Researcher: The target is a BrxA/BrxB family bacilliredoxin from Rhodohalobacter: MQFGFGVGPDTSWMREELTDLGVEELKTPEDVDRIMKEYNQGTMLMVINSVCGCAAGNARPAVGLSLEKAENKPNHMVTVFAGQDKEATARAREYFSEYPPSSPAFAFFVDGEIKAMIPRHRIEGRTKEEVAEDLLMVYNAFSGEDAE

The starting antibody Fv has heavy (HC) and light (LC) chains, each numbered sequentially: VH: DVQLQESGPSLVKPSQTLSLTCSVTGDPRRILLLSWIRKFPGNRLEYMGYVFDAGTASYNPSLKSRISITRDTSKNQYYLDLNSVTTEDTATYYCANNYSGYWGQGTLVTVSA VL: DIVLTQSPATLSVTPGNSVSLSCRASQSVGSQFHWYQQKSHESPRLLIKAASTRASGIPSRFSGSGSGTDFTLSINSVETEDFGMYFCQQLRYGRSTFGGGTKLEIK

The two are predicted to dock like this:
């Protein structure tokens, strides 16, 4: 399966790479607001999805690798698709407005508050294995009673 | 790859604040989380705490009232402040990335009157 | 906090012989566990990550085993450069902890 054929390629595969892992897709601002309210306890990974090559080669595969190795999985996993679901992405970014927009990216929430951000420049030029190690580090940092 | 190097004073008087800097060179993108760890005389290691590049920090409860770990992403530097030191704080101080096994060379800090 | 108990505290060995170092966690850490070597006046060196995966550049005489609460570092045919301190570390929880160390010394 190849991504990025010509102008306006089908992006369904890029979504399915995450939804097949159990990541819940947020397509509207209303979806984002609902999830931020419903998942305001525990840990949540938000994947800022993208059509770019580093999302395809690094970010999305790293999510899968991290879940294979995780002993402290996020309680919830969601995604917004930058450039495709623009209104949902913009709304999600309002919840972590102190960070510049970046895609692909990972935002990690604990009890409804942003605690870690992995922006594009920490994904681009790195292997999926290296990005997965960063995800595992985040999962572990915020597990247990000592997380703040 | 990436290199970590501690810098700061080697001698601090009791009751003062110990301040150290960790400088990251090479590829700083490899450091998402930076930890401070110290080794006491007698070879006991103590994990002091960490900070994410994004600024979230966590501290060893035994130090929580005295410790601050911060960073300046524009300089690729991380900082340790340990307040109200005593002679029991004499140790070699390391900055490190736990998960990847990157460690600085360490800097010996002696707390003495 | 998770307490890691290393044993023995000191292990005397003649070069060429094989040894095992033990580390026990007070509660399960799964495989989120590292072994380090530290020689005099050097920084800790990662030997084994994730309980059993040898770090890059580490000789094959080093191996790690175990999961959960009981972990073992094995050194087959100890060489003179292997003497020094060995530490275990748990990484399952973000605020990591270290064992008290095992000193490997020449007999």
């Amino acid at each position: 399966m190849q991504f990025g054929f010509g102008v306006g390629p089908d992006t369904s595969w890029m979504r399915e790479e995450l939804t097949d892992l159990g990541v819940e897709e947020l397509k509207t601002p209303e979806d984002v607001d609902r999830i931020m309210k419903e998942y305001n306890q525990g840990t949540m990974l938000m994947v800022i999805n993208s059509v770019c090559g580093c999302a395809a080669g690094n970010a999305r595969p790293a999510v899968g690798l991290s879940l294979e190795k995780a002993e402290n999985k996020p309680n919830h996993m969601v995604t917004v698709f930058a450039g495709q679901d623009k209104e949902a992405t913009a709304r999600a970014r309002e919840y972590f407005s102190e960070y510049p927009p970046s895609s692909p990216a990972f935002a990690f929430f604990v009890d409804g508050e942003i605690k870690a951000m992995i922006p594009r420049h920490r994904i681009e030029g790195r292997t999926k294995e290296e990005v997965a190690e960063d995800l595992l580090m985040v999962y572990n940092a915020f597990s247990g009673e000592d997380a703040e | 790859d990436v290199q970590l190097q501690e810098s700061g004073p080697s001698l601090v008087k009791p009751s003062q604040t110990l301040s150290l800097t960790c400088s990251v060179t090479g590829d700083p993108r490899r450091i998402l989380l930076l930890s401070w760890i110290r080794k006491f005389p007698g070879n006991r290691l103590e994990y002091m705490g960490y900070v994410f590049d994004a600024g979230t920090a966590s501290y060893n409860p035994s130090l929580k009232s005295r410790i601050s770990i911060t960073r300046d992403t524009s300089k690729n530097q991380y900082y340790l402040d340990l307040n109200s030191v005593t002679t029991e704080d004499t140790a070699t101080y390391y900055c490190a990335n736990n998960y990847s096994g990157y460690w600085g060379q360490g800097t010996l800090v002696t707390v003495s009157a | 906090d998770i307490v890691l108990t290393q044993s023995p505290a000191t292990l005397s060995v003649t070069p060429g012989n094989s040894v095992s170092l033990s580390c026990r966690a007070s509660q399960s850490v799964g495989s989120q566990f590292h072994w380090y070597q530290q020689k005099s006046h050097e920084s800790p060196r990662l030997l084994i990550k994730a309980a059993s995966t040898r770090a890059s550049g580490i000789p094959s005489r080093f191996s790690g085993s175990g999961s959960g609460t009981d972990f073992t570092l094995s050194i087959n045919s100890v060489e003179t450069e292997d003497f020094g301190m060995y530490f275990c570390q748990q990484l399952r929880y973000g605020r990591s902890t270290f064992g008290g160390g095992t000193k490997l010394e020449i007999k």

Modeller: All structures and binding changes here are computed predictions, unconfirmed by measurement.

Researcher: What do HC Leu33Ile, HC Tyr50Phe and LC Tyr93Arg do?

Modeller: This candidate is predicted to bind worse, so the start remains the baseline. HC Ile33 still touches target Met137, but HC Phe50 lacks the hydroxyl that hydrogen-bonds to target Ala141's backbone. LC Arg93 only grazes target Ser143, where tyrosine packs. These losses may outweigh new polar contacts elsewhere.

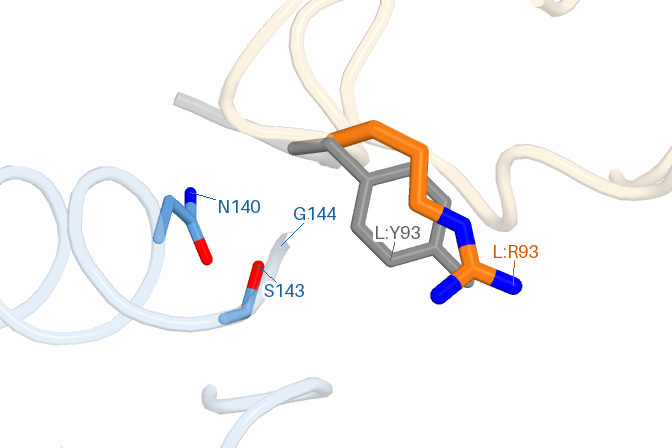
LC Tyr93Arg beside target Asn140 and Ser143, with the old side chain gray, the new orange and target residues blue. Each close-up shows one of several predicted models, with close polar atoms joined by dashes; the discussion ignores those that don't recur across predictions.

Researcher: And HC Arg29Lys with HC Thr56Val?

Modeller: Predicted binding is worse. Lysine keeps the charge and the contact with target His121, but loses arginine's hydrogen bond to target Glu124's backbone. Valine resembles threonine in shape, yet has no hydroxyl for target Lys115's backbone. Charge and shape alone seem insufficient.

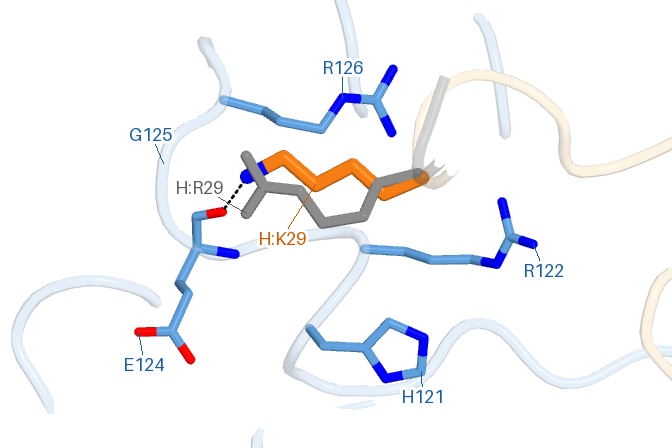
HC Arg29Lys with target His121, Arg122 and Glu124.

Researcher: What about HC Ile31Met and HC Phe52Tyr?

Modeller: The pair is predicted to bind worse. HC Met31 preserves the backbone hydrogen bond to target Arg122. HC Tyr52 keeps target Phe142 but trades Val138 and Ala141 for Ala116, suggesting that a hydroxyl suits this hydrophobic patch poorly.

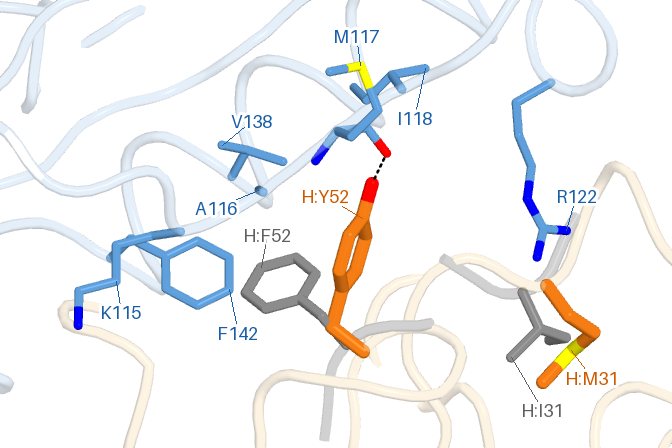
HC Phe52Tyr and HC Ile31Met with target Ala116, Arg122, Val138 and Phe142.

Researcher: How do HC Pro28Phe and LC Gly94Leu fare?

Modeller: Predicted binding is essentially unchanged, and neither mutation is kept. HC Phe28 gains a backbone hydrogen bond to target Arg122, while LC Leu94 reaches target Met137, Ala141 and Asp146. However, LC positions 32 and 94 lose hydrogen bonds to target Asn140, perhaps cancelling the gains.

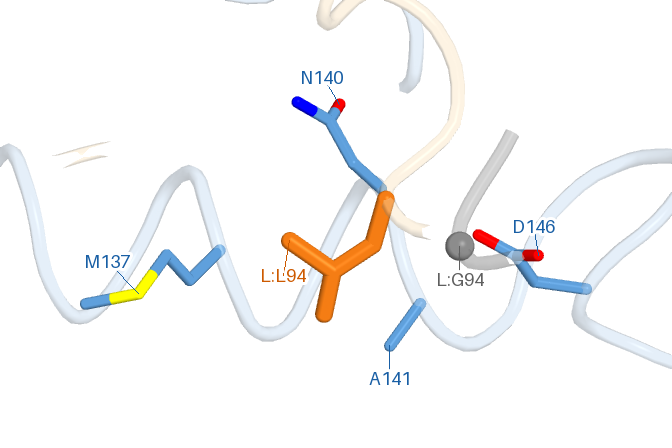
LC Gly94Leu with target Met137, Asn140, Ala141 and Asp146.

Researcher: And HC Thr56Trp, HC Asn97Met and LC Gly30Lys?

Modeller: This candidate is predicted to bind far worse, with no reliable placement on the target. In the baseline, HC Thr56 sits against target Lys115 and Phe142, while the other positions scarcely touch the target. Tryptophan might crowd that spot, but the cause is unresolved.

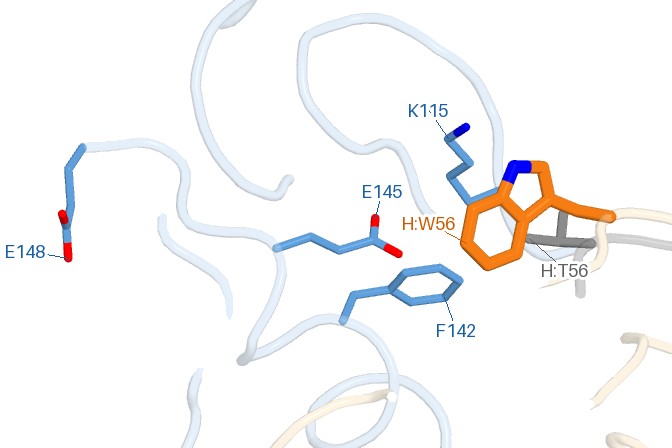
HC Thr56Trp with target Lys115 and Phe142.

Researcher: What happens with HC Phe52Gly, HC Asn97Ile and LC Arg95Tyr?

Modeller: Far worse binding is predicted, and the complex is too uncertain to read. Glycine removes the ring covering target Val138, Ala141 and Phe142. That is plausibly costly, though the other mutations could disturb their loops.

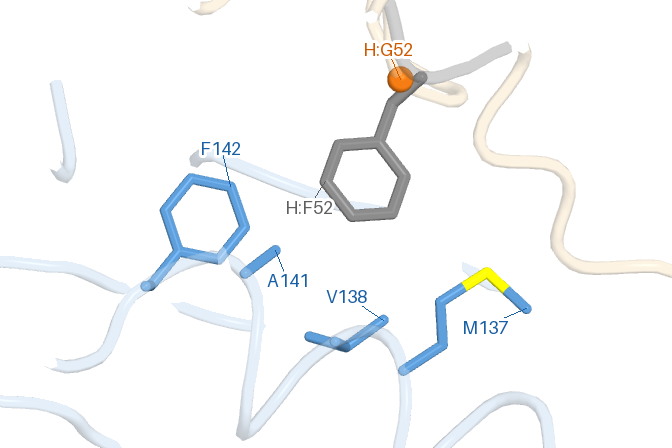
HC Phe52Gly laid onto the baseline pose, with target Val138, Ala141 and Phe142.

Researcher: And HC Arg29Ser, LC Val29Tyr and LC Gly94Trp?

Modeller: Together they are predicted to bind worse. HC Ser29 keeps the backbone bond to target Arg122 but appears too short for His121 and Glu124. LC Trp94 adds packing against target Ala141 and Asp146, while LC Tyr29 makes no lasting contact and LC Gln32 loses its bond to target Asn140.

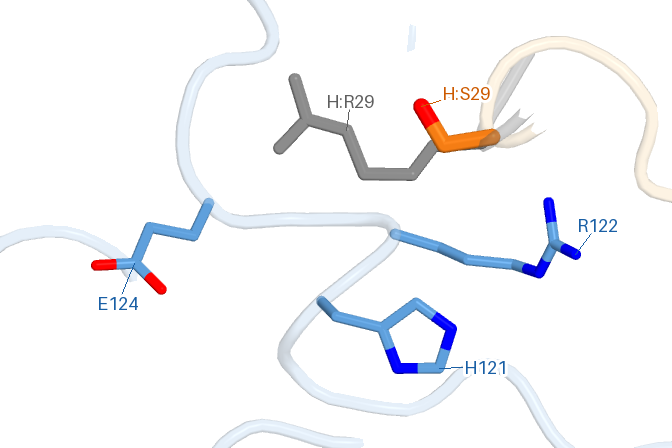
HC Arg29Ser with target His121, Arg122 and Glu124.

Researcher: What about LC Gly30Arg, LC Gly94Thr and LC Arg95Tyr?

Modeller: Predicted binding is far worse, without a trustworthy bound structure to explain it. In the baseline, LC Gly94 bonds backbone to backbone with target Asn140. Losing that glycine seems an incomplete explanation, since candidates with leucine or tryptophan there still dock.

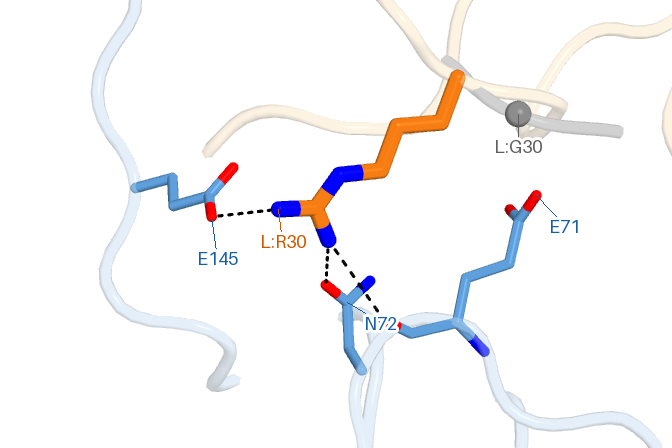
LC Gly30Arg with target Glu71, Asn72 and Glu145.

Researcher: How about HC Leu33Tyr, HC Asn97Tyr and LC Tyr93Trp?

Modeller: This set is predicted to bind far worse and finds no dependable orientation. The original HC residues lie near target Met137, and LC Tyr93 rests against target Ser143. Larger aromatics may overfill these spaces, though no mutation is isolated.

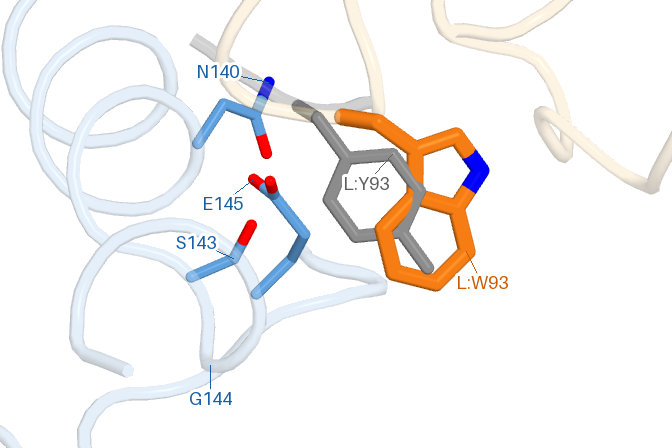
LC Tyr93Trp with target Asn140, Ser143 and Glu145.

Researcher: And HC Ala54Ser with LC Arg92Lys?

Modeller: This candidate is predicted to bind better and becomes the baseline. HC Ala54 simply rests against target Tyr99, whereas serine's small hydroxyl can hydrogen-bond to target Lys115's backbone. LC Lys92 loses the bond to target Ser143, keeps a backbone bond to Asn72 and lies against Glu71, whose charge complements it. Either mutation could be responsible.

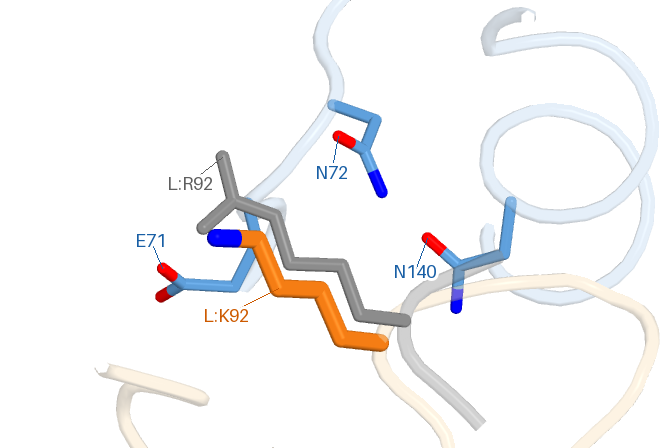
LC Arg92Lys with target Glu71, Asn72 and Asn140.

Researcher: What do HC Leu33Phe and LC Leu91Gly do?

Modeller: Against the new baseline, predicted binding is far worse. HC Phe33 still meets target Met137, but nearby HC Arg29 and Leu32 lose packing against target His121 and Arg122, respectively. LC Gly91 loses the backbone bond to target Asn140, perhaps because glycine loosens the loop.

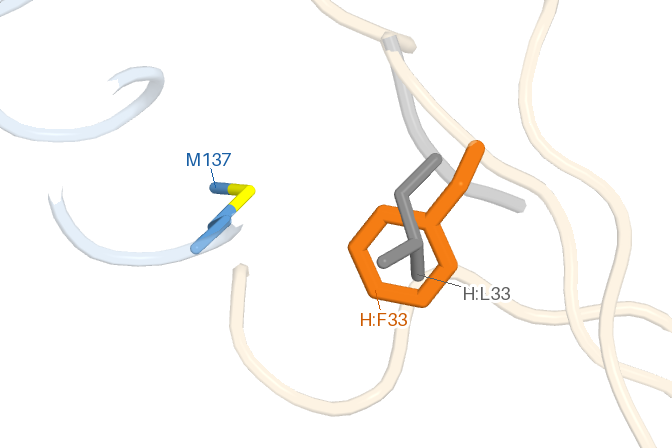
HC Leu33Phe with target Met137.

Researcher: And HC Ile31Phe, HC Tyr50Lys and LC Arg95Lys?

Modeller: The combination is predicted to bind far worse. In the baseline, HC Ile31 hydrogen-bonds to target Arg122, HC Tyr50 to target Ala141 and Asp146, and LC Arg95 to target Asp146. No reliable complex emerges, so which bonds survive is unknown.

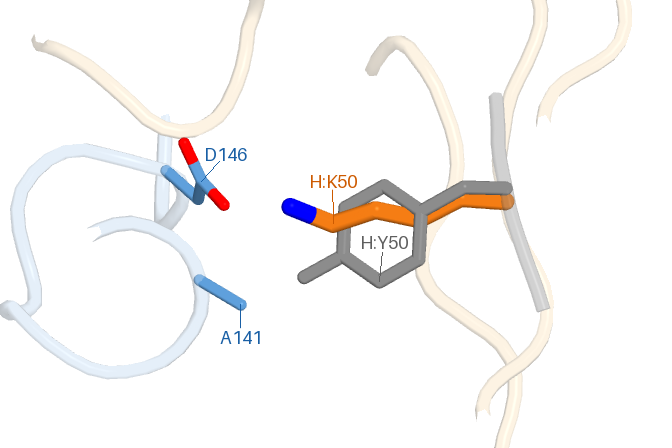
HC Tyr50Lys laid onto the baseline pose, with target Ala141 and Asp146.

Researcher: What about HC Ser100Arg, LC Ser31Thr and LC Leu91Asn?

Modeller: Far worse binding is predicted, which the contacts explain poorly. HC Arg100 gains salt bridges to target Glu133 and Asp134, and LC Thr31 bonds to target Glu71. Possible costs are the arginine's closeness to positively charged target Arg126, LC Asn91's lost backbone bond to target Asn140, and LC Tyr93's lost packing against target Ser143.

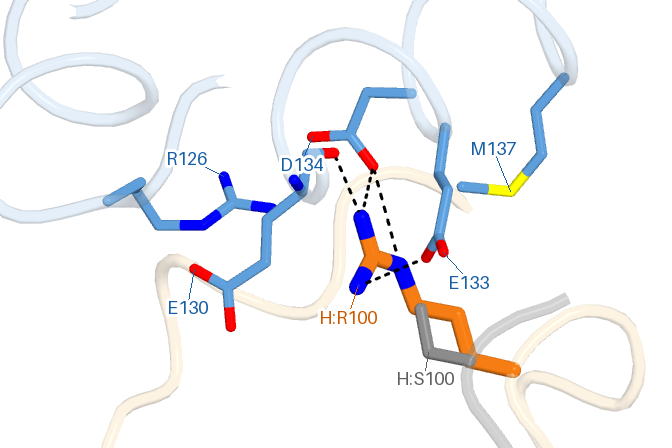
HC Ser100Arg with target Arg126, Glu133 and Asp134.

Researcher: And HC Leu32Tyr, HC Phe52Leu and LC Tyr93His?

Modeller: This candidate is predicted to bind far worse and cannot be placed with confidence. Baseline HC Leu32 nestles among target Ile118, Arg122, Asp134 and Met137, where tyrosine may be too large. Leucine might also fit target Val138 and Phe142 less well than HC Phe52 does. Histidine's role is unclear.

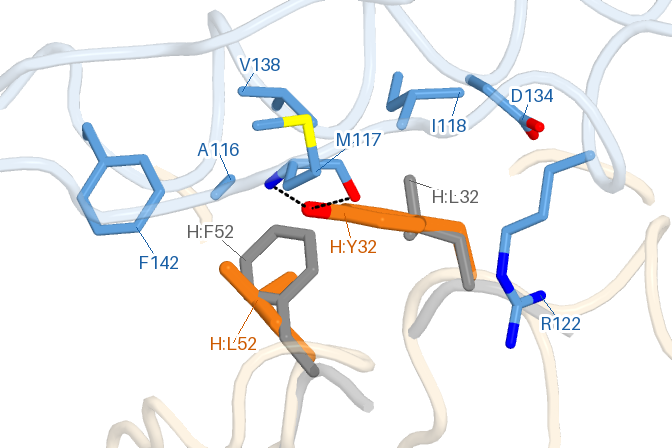
HC Leu32Tyr and HC Phe52Leu with target Ile118, Asp134, Val138 and Phe142.

Researcher: How do HC Tyr99Arg, LC Lys92Phe and LC Arg95Thr fare?

Modeller: Predicted binding is far worse. HC Tyr99 lies against target Met137 and hydrogen-bonds to Asn140, whereas arginine only brushes them. LC Phe92 exchanges target Glu71 for a backbone bond to Ser143, and LC Thr95 loses target Asp146. A looser hold on the target's Met137 helix may contribute.

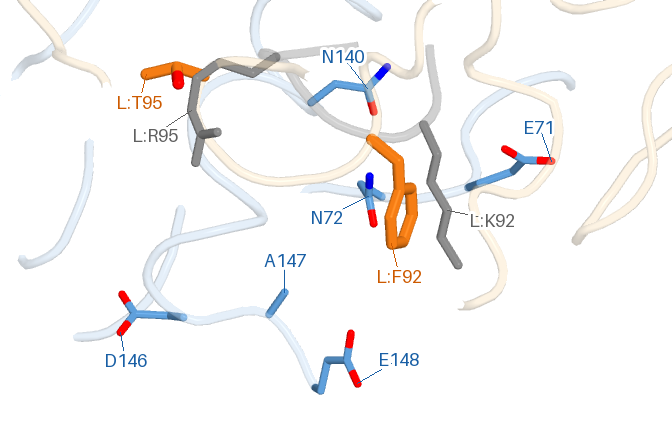
LC Lys92Phe and LC Arg95Thr with target Glu71, Asn72 and Asp146.

Researcher: What about HC Ala57Arg, LC Leu91Tyr and LC Tyr93Asn?

Modeller: This candidate is predicted to bind better, and its mutations join the baseline. LC Tyr91 retains the backbone bond to target Asn140. LC Asn93 trades packing against target Glu145 for Gly144, and its amide adds a hydrogen bond to Ser143. HC Arg57 just reaches target Glu148, where alanine has no steady contact. Elsewhere, HC Asn97 and Tyr99 gain packing along the target helix, although LC Lys49 loses its salt bridge to target Glu133 and LC Lys92 its bond to target Asn72. No single mutation can take the credit.

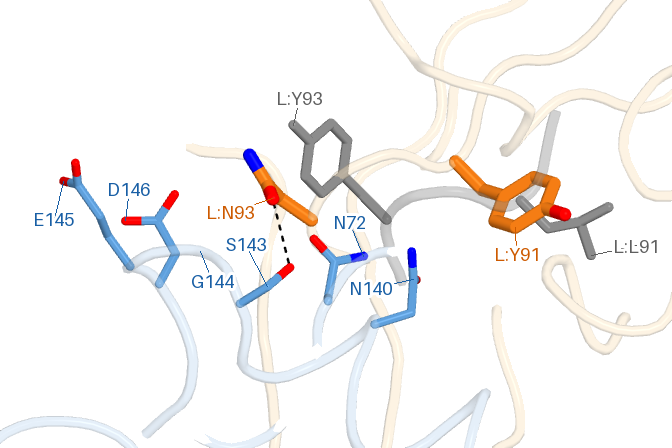
LC Tyr93Asn and LC Leu91Tyr with target Asn140, Ser143 and Gly144.

Researcher: Which design is best overall?

Modeller: That last candidate, carrying HC Ala54Ser, HC Ala57Arg, LC Leu91Tyr, LC Arg92Lys and LC Tyr93Asn. It is predicted to bind far better than the start, with a confidently modelled interface: VH: DVQLQESGPSLVKPSQTLSLTCSVTGDPRRILLLSWIRKFPGNRLEYMGYVFDSGTRSYNPSLKSRISITRDTSKNQYYLDLNSVTTEDTATYYCANNYSGYWGQGTLVTVSA VL: DIVLTQSPATLSVTPGNSVSLSCRASQSVGSQFHWYQQKSHESPRLLIKAASTRASGIPSRFSGSGSGTDFTLSINSVETEDFGMYFCQQYKNGRSTFGGGTKLEIK

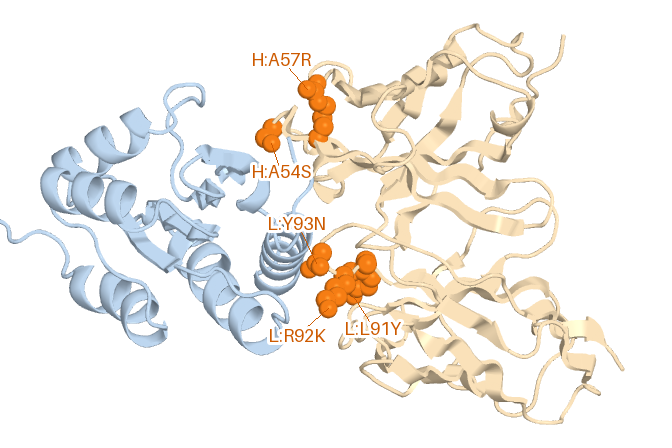
The final complex, with the target pale blue, the binder pale orange and side chains that differ from the start as orange spheres.

Researcher: What does this target want from a binder?

Modeller: The predictions favor fitted hydrophobic packing around target Met137, Val138, Ala141 and Phe142: leucines at HC 32 and 33, phenylalanine at HC 52 and tyrosine at HC 99.

Around that patch, they favor side chains that hydrogen-bond to the target's backbone: HC Arg29 to Glu124, HC Tyr50 to Ala141, and the small hydroxyls of HC Ser54 and Thr56 to Lys115. HC Arg30 and Asp53, never varied, form salt bridges with target Glu130 and Arg122.

On the light chain, they favor backbone bonds from positions 91 and 94 to target Asn140, with a bulky leucine or tyrosine at LC 91, alongside lysine at LC 92 and a compact amide at LC 93 for target Ser143.

They disfavor stripping those hydrogen-bonding groups, putting aromatics at HC 32 or 33, and adding positive charge near target Arg126. Every candidate replacing HC Asn97 or LC Arg95 is predicted to bind far worse, so sparse contact need not mean a position is free to change. Because the mutations come in groups, these individual preferences remain inferences.